The target was phage repressor protein CI, from Enterobacterales.

Target sequence: MRSIKVGNDSGGRDAINRLIEAYNFSTRQQLCDHLSVSKSTMANRYLRDSFPAEWIIQCALETGVSLLWLATGQGEKDDHQGLDKKGNGEPKGSYDVNPKRIKPLSKIIAPEIDKLSLKSGELIEDGKVILDSSLIPAEVGNPAIVEHENSFYLIDRNLRQLVNGLWLINIDEINSLARLSRLPGNRLIVEQGSTSFECSIDDIEVLGRALSTIKSI

Starting sequence of the 64-residue minibinder: SSGDEALGVAFTEDLENLTPEERRLGASFVYALRLRASHPGDEEIDAAVRELKRLVMPIYEAAQ

Structure prediction before any mutation:
């Protein structure tokens, strides 16, 4: 299984400090209250230095503070791209957020993630969930949760390069979670539970890569 | 739109040696795309996608 790259997902503390500044708050508790986020969630994000992309976007939409500054600290906090850069010659594409007022969004801005159940080779739609973004690596573009044998797997359905790891695959219309190992000549070793076999990469359809798992006990 | 999704995939899989700041912009762009998919027609989310695309496009072009 490809491990999540914790060391490459950084800058969360600095981003949280910029959020506090953008909202004109004085404390992390005020930010928690505004975002409707628990103190433990905020503390964990801060301790892990986990970058909060969802809060960055919400803050920019509510305050009009620069997305570049919020995300990276670069540029000016009040630099509303296009208004201050007229000399660059490009017509601005702008989002019209009033920077002089904090306007809470009337709806929760959080992506829903498909939940699927894998039973006896069948992949069944099983609703949607909302996950805290700290549980989803920043580079995951098409996440889904797959439940299989009392475990939950975070799958990225956008991964295209077939590297060694745990994958959701289809062989002859049967879906499974299988560990794949690449061999020369576009061959694979496929491990499914207690069985393994060799096949060609052309014998399988790849549905996604398992990035993390949550097991009972 | 379909070009936006391919650009997002590039920041998740194809581009290497991004600086930490470039990764954060890419992550913000990928998240904004997920929000747009969940809230179709939302003008404020669409605007955020456009602005983040403007910010990440030079990074993508430099890597080509």
């Amino acid at each position: 299984m490809r491990s999540i790259k914790v060391g490459n997902d950084s800058g969360g503390r600095d981003a949280i400090n910029r959020l506090i500044e953008a909202y004109n708050f004085s404390t992390r508790q005020q930010l928690c209250d505004h975002l409707s986020v628990s103190k433990s969630t905020m503390a964990n994000r801060y301790l892990r230095d986990s970058f909060p992309a969802e809060w960055i976007i919400q803050c920019a939409l509510e305050t009009g503070v620069s997305l570049l500054w919020l995300a990276t600290g670069q540029g000016e906090k009040d630099d509303h791209q296009g208004l201050d850069k007229k000399g660059n010659g490009e017509p601005k594409g702008s989002y019209d957020v009033n920077p002089k007022r904090i306007k809470p969004l009337s709806k929760i801005i959080a992506p829903e993630i498909d939940k699927l159940s894998l039973k006896s080779g069948e992949l069944i739609e099983d609703g949607k969930v909302i996950l805290d973004s700290s549980l989803i690596p920043a580079e995951v573009g098409n996440p889904a949760i797959v439940e299989h044998e009392n475990s939950f797997y975070l799958i990225d359905r956008n991964l295209r390069q077939l590297v060694n790891g745990l994958w959701l695959i289809n062989i002859d219309e049967i879906n499974s979670l299988a560990r794949l190992s690449r061999l020369p000549g576009n061959r694979l070793i496929v491990e499914q539970g207690s069985t393994s076999f060799e096949c060609s990469i052309d014998d399988i359809e790849v549905l996604g890569r398992a990035l993390s798992t949550i097991k009972s006990i | 739109s379909s070009g936006d999704e391919a650009l997002g995939v590039a920041f998740t899989e194809d581009l290497e040696n991004l600086t930490p700041e470039e990764r954060r912009l890419g992550a913000s762009f990928v998240y904004a795309l997920r929000l747009r998919a969940s809230h179709p027609g939302d003008e404020e989310i669409d605007a955020a996608v456009r602005e983040l695309k403007r910010l990440v496009m030079p990074i993508y072009e430099a890597a080509q």

Every structure and outcome described here came from computational prediction, and none was measured.

## Step 1: p.Ser28Ala

Ser28, on the binder's second helix, lightly touched target Phe51, Ala53, Ile57 and Ala71. With alanine there, the design scored far below the start, and no reliable complex was predicted. Only a hydroxyl group had been removed, so that group may matter, although its faint contacts did not explain so large a loss.

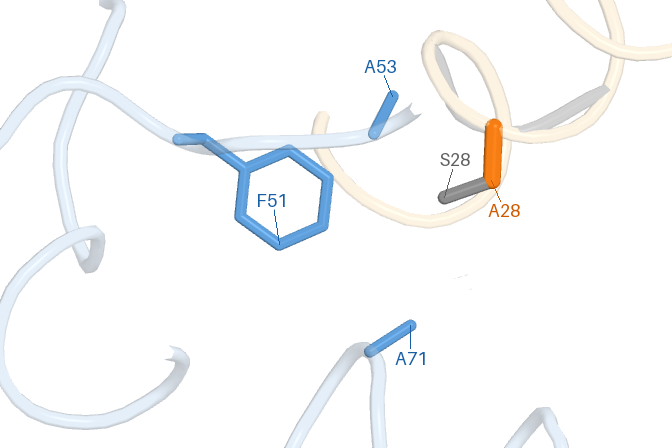
The p.Ser28Ala site, overlaid on the earlier pose, with the old side chain gray, the new one orange, and target Phe51, Ala53 and Ala71 blue. Here and below, any dashes link polar atoms that lie close in one sampled model; the text follows the consensus of the predictions, so the two can differ.

## Step 2: p.Phe11Lys + p.Arg34Val + p.Glu51Gln

Each binder helix received a mutation. Phe11 had no lasting target contact, Arg34 lay against target Pro111 and Pro143, and Glu51 against target Leu67 and Tyr95. The combination ranked far worse than the start and could not be placed with confidence. Lost packing or a disturbed binder fold could have been responsible.

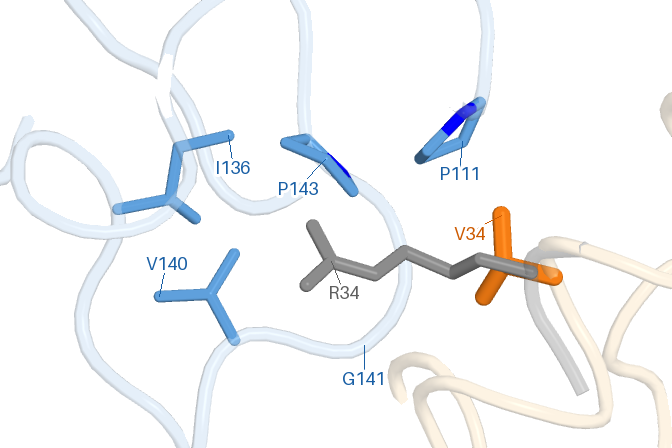
The p.Arg34Val site, overlaid near target Pro111, Val140 and Pro143.

## Step 3: p.Arg34Val

This step isolated the mutation at binder Arg34, the neighbor of target Pro111 and Pro143. It too scored far below the start, again without a dependable complex, so it could account for the previous loss by itself. Valine is short, branched near the backbone and less suited to helices, so it probably cost reach or helix stability.

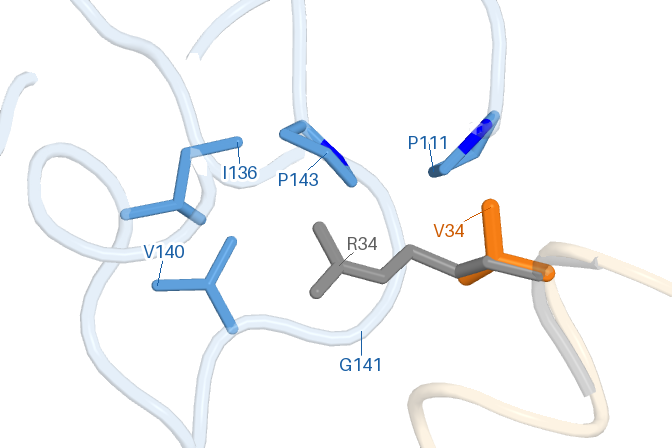
The lone p.Arg34Val mutation, overlaid near target Pro111, Gly141 and Pro143.

## Step 4: p.Arg50Leu

Arg50, on the binder's third helix, made no persistent contact with the target. The leucine variant ranked about level with the start and was not kept. Leu50 also stayed clear of the target, which probably explained the tolerance. New contacts elsewhere, including a hydrogen bond from binder Arg34 to the backbone of target Val140, brought no evident benefit.

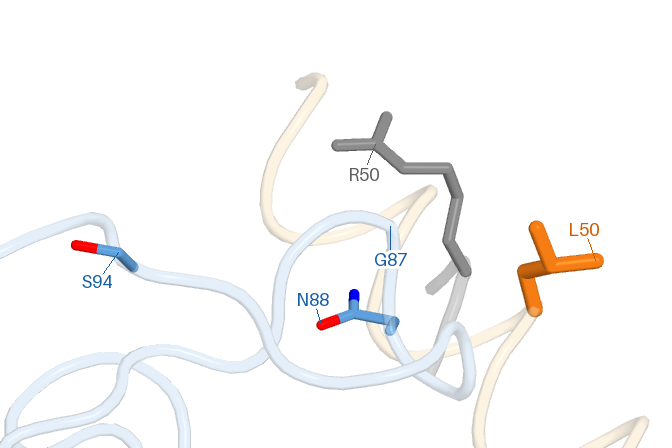
The p.Arg50Leu site with target Gly87, Asn88 and Ser94.

## Step 5: p.Glu13Met + p.Val30Met + p.Leu35Lys

In the binder, Glu13 sat near the like charge of target Asp156, Val30 grazed target Ala138, Val140 and Gly141, and Leu35 rested on target Ile57, Ile109 and Pro111. Replacing all three was computed to be strongly unfavorable, and no convincing binding mode emerged. A charged lysine among nonpolar neighbors may have outweighed any relief of repulsion, but the effects could not be separated.

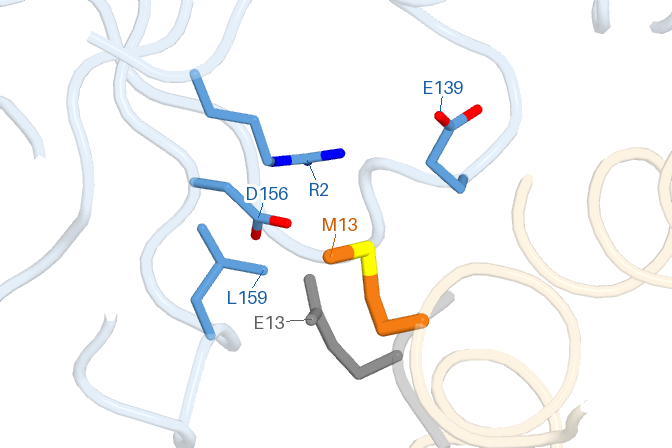
The p.Glu13Met site, overlaid near target Arg2, Glu139 and Asp156.

## Step 6: p.Glu44Arg

Glu44, early in the binder's third helix, only brushed target Leu61 and Leu105. The charge reversal scored far above the start and became the best design so far.

Arg44 lay along target Leu61, Ile102 and Leu105 and hydrogen-bonded to the backbone of target Lys103. Arginine plausibly suited this patch because its long stem can cover nonpolar groups while its tip donates hydrogen bonds. The binder also shifted, bringing its His39 against target Ile108 while its Val9 and Thr12 lost their packing, so the gain may not have been purely local.

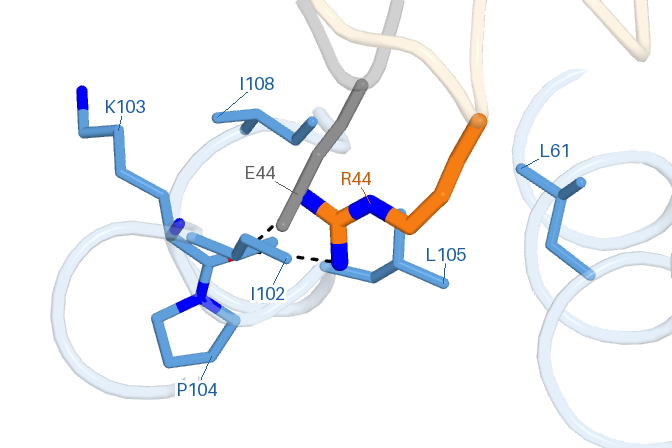
The p.Glu44Arg site with target Leu61, Ile102, Lys103 and Leu105.

## Step 7: p.Arg24Phe + p.Tyr31Phe + p.Leu55Gln

In the design carrying Arg44, binder Arg24 hydrogen-bonded to target Ser10 and leaned on target Phe51. Binder Tyr31 met target Ala53, Glu54, Ile57, Glu112 and Ile130 and hydrogen-bonded to the target's Ala110 backbone, while binder Leu55 met target Leu68. The variant ranked far worse, and its placement was uncertain. The phenylalanines removed hydrogen-bonding groups and glutamine made a nonpolar contact polar, so any of them could have contributed.

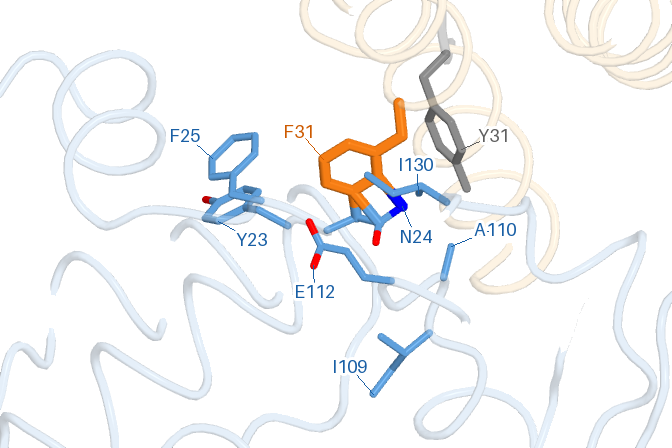
The p.Tyr31Phe site with target Ala110, Glu112 and Ile130.

## Step 8: p.Leu35Pro

Binder Leu35 contacted target Ile109 from within the second helix. Proline there was computed to be highly unfavorable, leaving no trustworthy complex. Proline lacks the backbone hydrogen that a helix needs, so it probably distorted the helix carrying much of the interface.

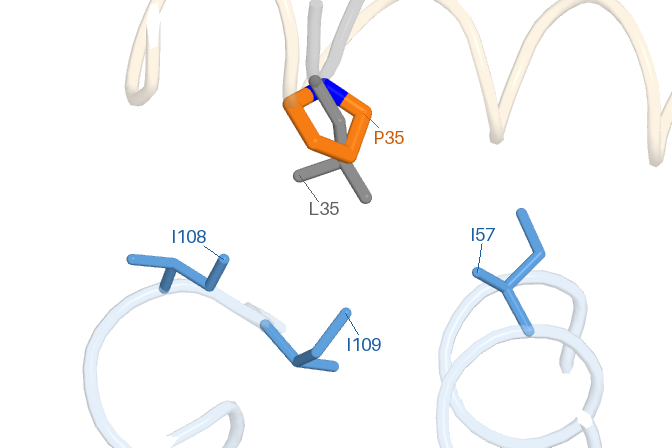
The p.Leu35Pro site, overlaid near target Ile57, Ile108 and Ile109.

## Step 9: p.Asp42His

Asp42, in the loop between the binder's second and third helices, made only glancing contact with target Ile108. Histidine scored far below the best design so far. The binder moved, and His42 merely skimmed target Leu105 and Ile108. The ring seemed to find no firm seat in this setting, though the contacts left the size of the drop unexplained.

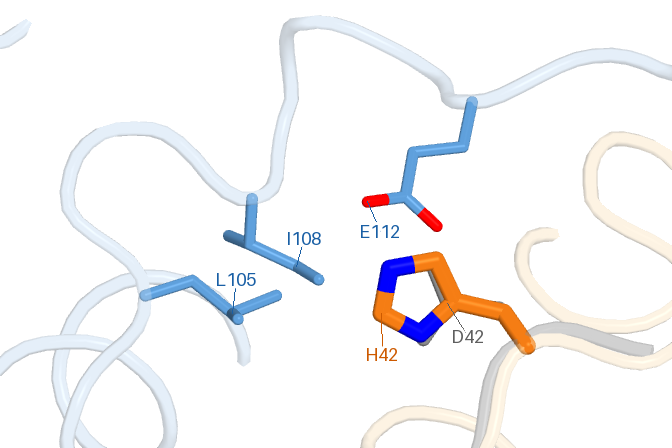
The p.Asp42His site with target Leu105, Ile108 and Glu112, the old binder overlaid on the new pose.

## Step 10: p.Glu43Pro

Glu43 began the binder's third helix and had no stable partner on the target. The proline variant ranked about the same as the best design so far and was not carried forward. Pro43 likewise stayed out of the interface. Proline is usually tolerated in a helix's first turn, which may explain the contrast with position 35.

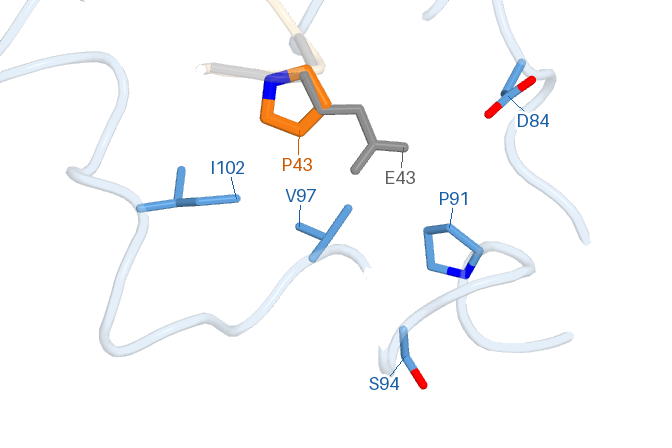
The p.Glu43Pro site with target Asp84, Pro91 and Ile102.

## Step 11: p.Tyr31Phe + p.Arg44Asp + p.Ala48Gly

Besides their packing, binder Tyr31 and Arg44 hydrogen-bonded to the target backbone at Ala110 and Lys103, respectively. Binder Ala48 sat loosely by target Ile57, Leu61, Leu67 and Leu83. These mutations together ranked far worse, with no credible bound arrangement. Aspartate probably undid the benefit of Arg44, but the missing tyrosine hydroxyl and a helix-loosening glycine were also candidates.

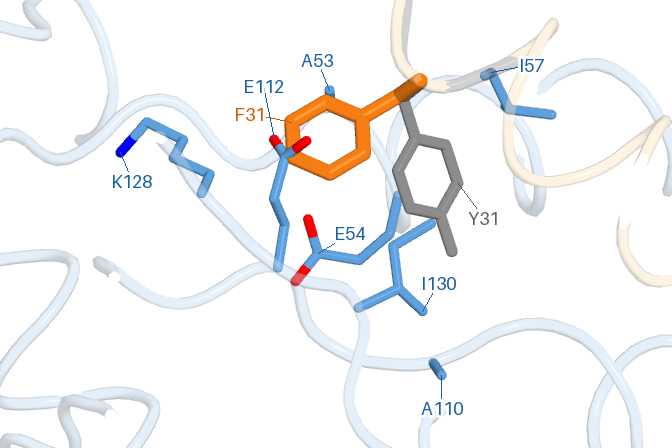
The p.Tyr31Phe site, overlaid near target Glu54, Ile57 and Ala110.

## Step 12: p.Ala47Ile

Ala47, on the binder's third helix, just reached target Leu83. Isoleucine scored about level with the best design so far and was not retained. Ile47 did settle against target Leu83 and Tyr95, and binder Ala48 against target Leu61. Added nonpolar contact therefore did not necessarily improve predicted binding.

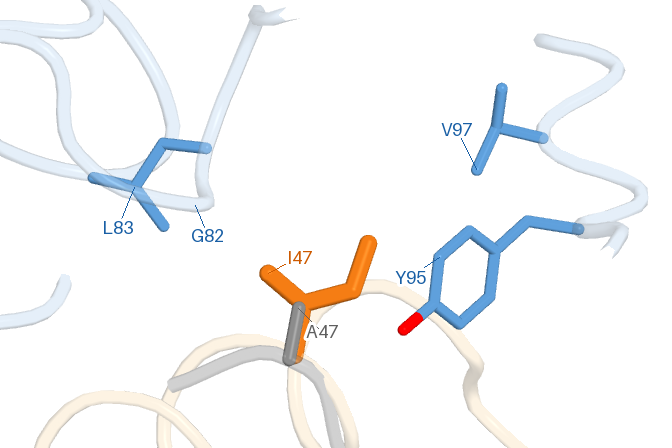
The p.Ala47Ile site with target Leu83 and Tyr95.

## Step 13: p.Ala32Leu

Ala32, on the binder's second helix, was in slight contact with target Ile57. Enlarging it was computed to be very unfavorable. Leu32 pressed on Ile57, but binder Leu52 lost its packing with target Ile57 and Leu67, as did binder Arg44 with target Leu61. The extra bulk probably acted as a wedge, holding the third helix away.

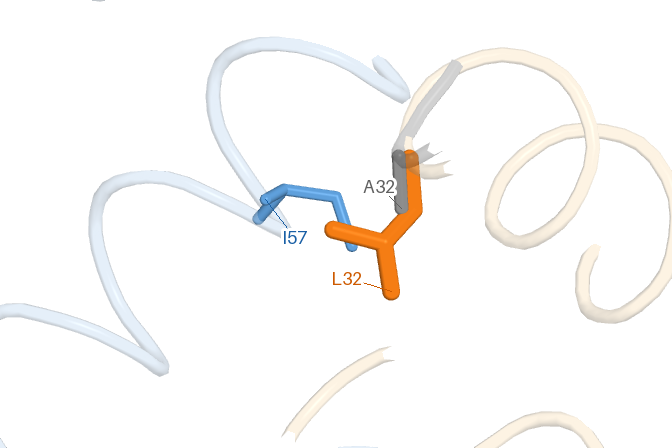
The p.Ala32Leu site with target Ile57.

## Step 14: p.Arg24Asn + p.Asp42His + p.Leu55Phe

On the binder, Arg24 hydrogen-bonded to the side chain and backbone of target Ser10 and lay on target Phe51, Asp42 grazed target Ile108, and Leu55 met target Leu68. The combination ranked better and became the best design so far, so all three mutations joined Arg44.

Asn24 kept the Ser10 backbone bond and the Phe51 contact, and Phe55 stayed on Leu68. With the binder repositioned, His42 hydrogen-bonded to the Ile108 backbone and nestled against target Ile108 and Ile109, while binder His39 and Ile45 also closed around Ile109. Binder Arg44 left target Ile102 and moved its backbone bond from target Lys103 to Leu61. Since His42 alone had ranked far worse, its fit apparently depended on one or both accompanying mutations, and none could be credited individually.

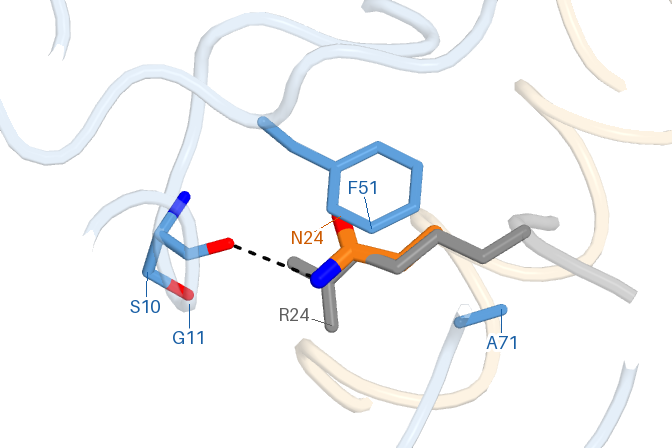
The p.Arg24Asn site with target Ser10, Gly11 and Phe51.

## Step 15: p.Thr12Tyr + p.Arg23Met + p.Leu25Trp

By now binder Thr12 had no regular target contact, Arg23 brushed target Lys5, and Leu25 rested on target Leu68 and Thr72. The variant scored far below the best design so far.

Tyr12 reached target Ala138 and Glu139, the Met23 backbone hydrogen-bonded to target Asn8, and Trp25 added target Ala71. The binder shifted and its first helix gained contacts, including a salt bridge from Glu13 to target Arg160. However, binder Ala27 came off target Phe51 and binder Ile45 off target Ile109. The larger rings may have traded central packing for less useful peripheral contacts.

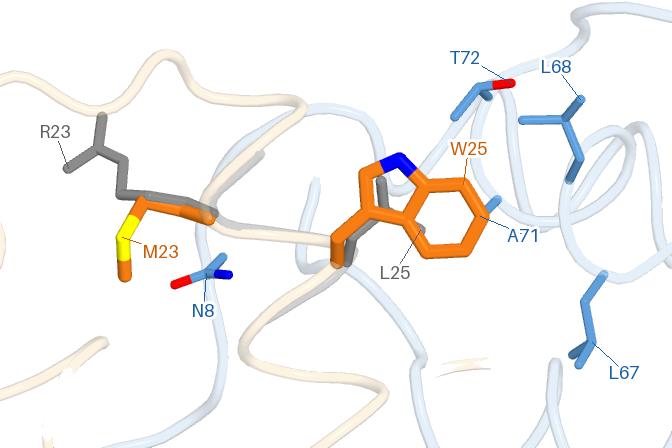
The p.Leu25Trp + p.Arg23Met sites with target Asn8, Leu68, Ala71 and Thr72, the old binder overlaid on the new pose.

## Step 16: p.Leu35Lys

Binder Leu35 still lay against target Ile109. Lysine, now tested alone, ranked worse than the best design so far. Lys35 only skimmed target Leu105 and Ile109, and the binder moved, gaining contacts that included a salt bridge from its Arg54 to target Asp84. These apparently did not repay the cost of putting a charge beside a nonpolar patch.

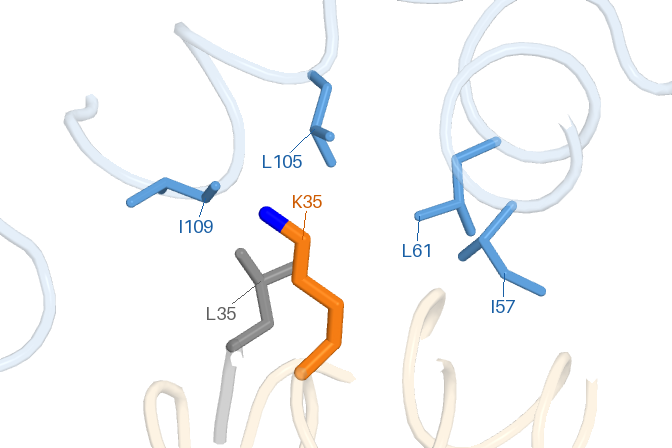
The p.Leu35Lys site with target Ile57, Leu105 and Ile109.

## Step 17: p.Leu25Ser + p.Tyr31His + p.Leu52Phe

All three binder residues were in the interface: Leu25 on target Leu68 and Thr72, Tyr31 on target Glu54 and Ile57, and Leu52 on target Leu67. Changing them was computed to be strongly unfavorable, and the complex became uncertain. Serine and histidine offered less nonpolar surface and phenylalanine may have caused crowding, but their separate effects remained unknown.

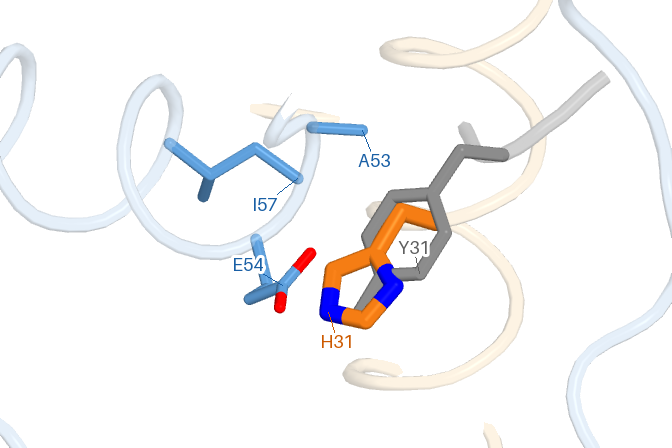
The p.Tyr31His site with target Ala53, Glu54 and Ile57.

## Step 18: p.Arg23Gln + p.Ser28Glu + p.Ala48Glu

These binder residues made only light contacts: Arg23 with target Lys5, Ser28 with target Phe51, Ala53, Ile56, Ile57 and Ala71, and Ala48 with target Leu67. The variant ranked far worse and had no well-defined position on the target. Small residues can occupy tight spaces, and the glutamates probably forced bulk and charge into nonpolar surroundings.

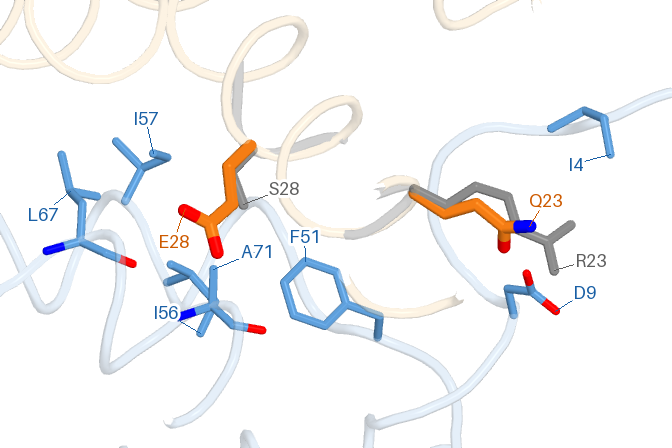
The p.Ser28Glu + p.Arg23Gln sites, overlaid near target Asp9, Phe51, Ile56 and Ile57.

## The final design

The overall best design came from step 14. It carried p.Arg24Asn + p.Asp42His + p.Glu44Arg + p.Leu55Phe, ranked far better than the start, and had a confidently predicted interface.

Final sequence: SSGDEALGVAFTEDLENLTPEERNLGASFVYALRLRASHPGHERIDAAVRELKRFVMPIYEAAQ

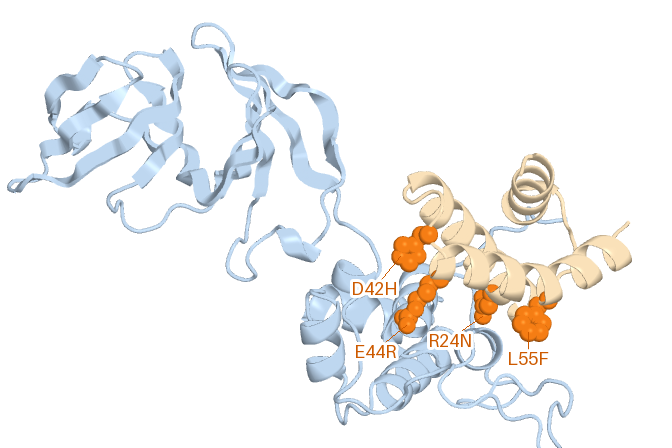
The whole final complex, with the target pale blue, the binder pale orange, and side chains that differ from the start as orange spheres.

## What this target wants from a binder

The predictions favored a largely nonpolar interface built from the binder's second and third helices and their connecting loop. Binder Leu25 and Phe55 covered target Leu68, Leu52 and Glu51 met target Leu67, Ala27 met target Phe51, and aromatic Tyr31 lay on target Glu54 and Ile57. Binder Leu35, His39, His42 and Ile45 surrounded target Ile109.

They also favored side chains that both packed and hydrogen-bonded to the target backbone. Arginine at binder position 44 was the only mutation shown to help alone, whereas Asn24 and His42 were favorable as a set with Phe55. Serine at 28, alanine at 32 and, at least in the starting design, arginine at 34 were worth keeping.

The predictions disfavored charge or proline at binder position 35, bulk at 32 and, less certainly, acidic residues at 28, 44 and 48. Positions 43, 47 and 50 tolerated the mutations tried, without benefit. New contacts were best avoided where they came at the expense of the central packing.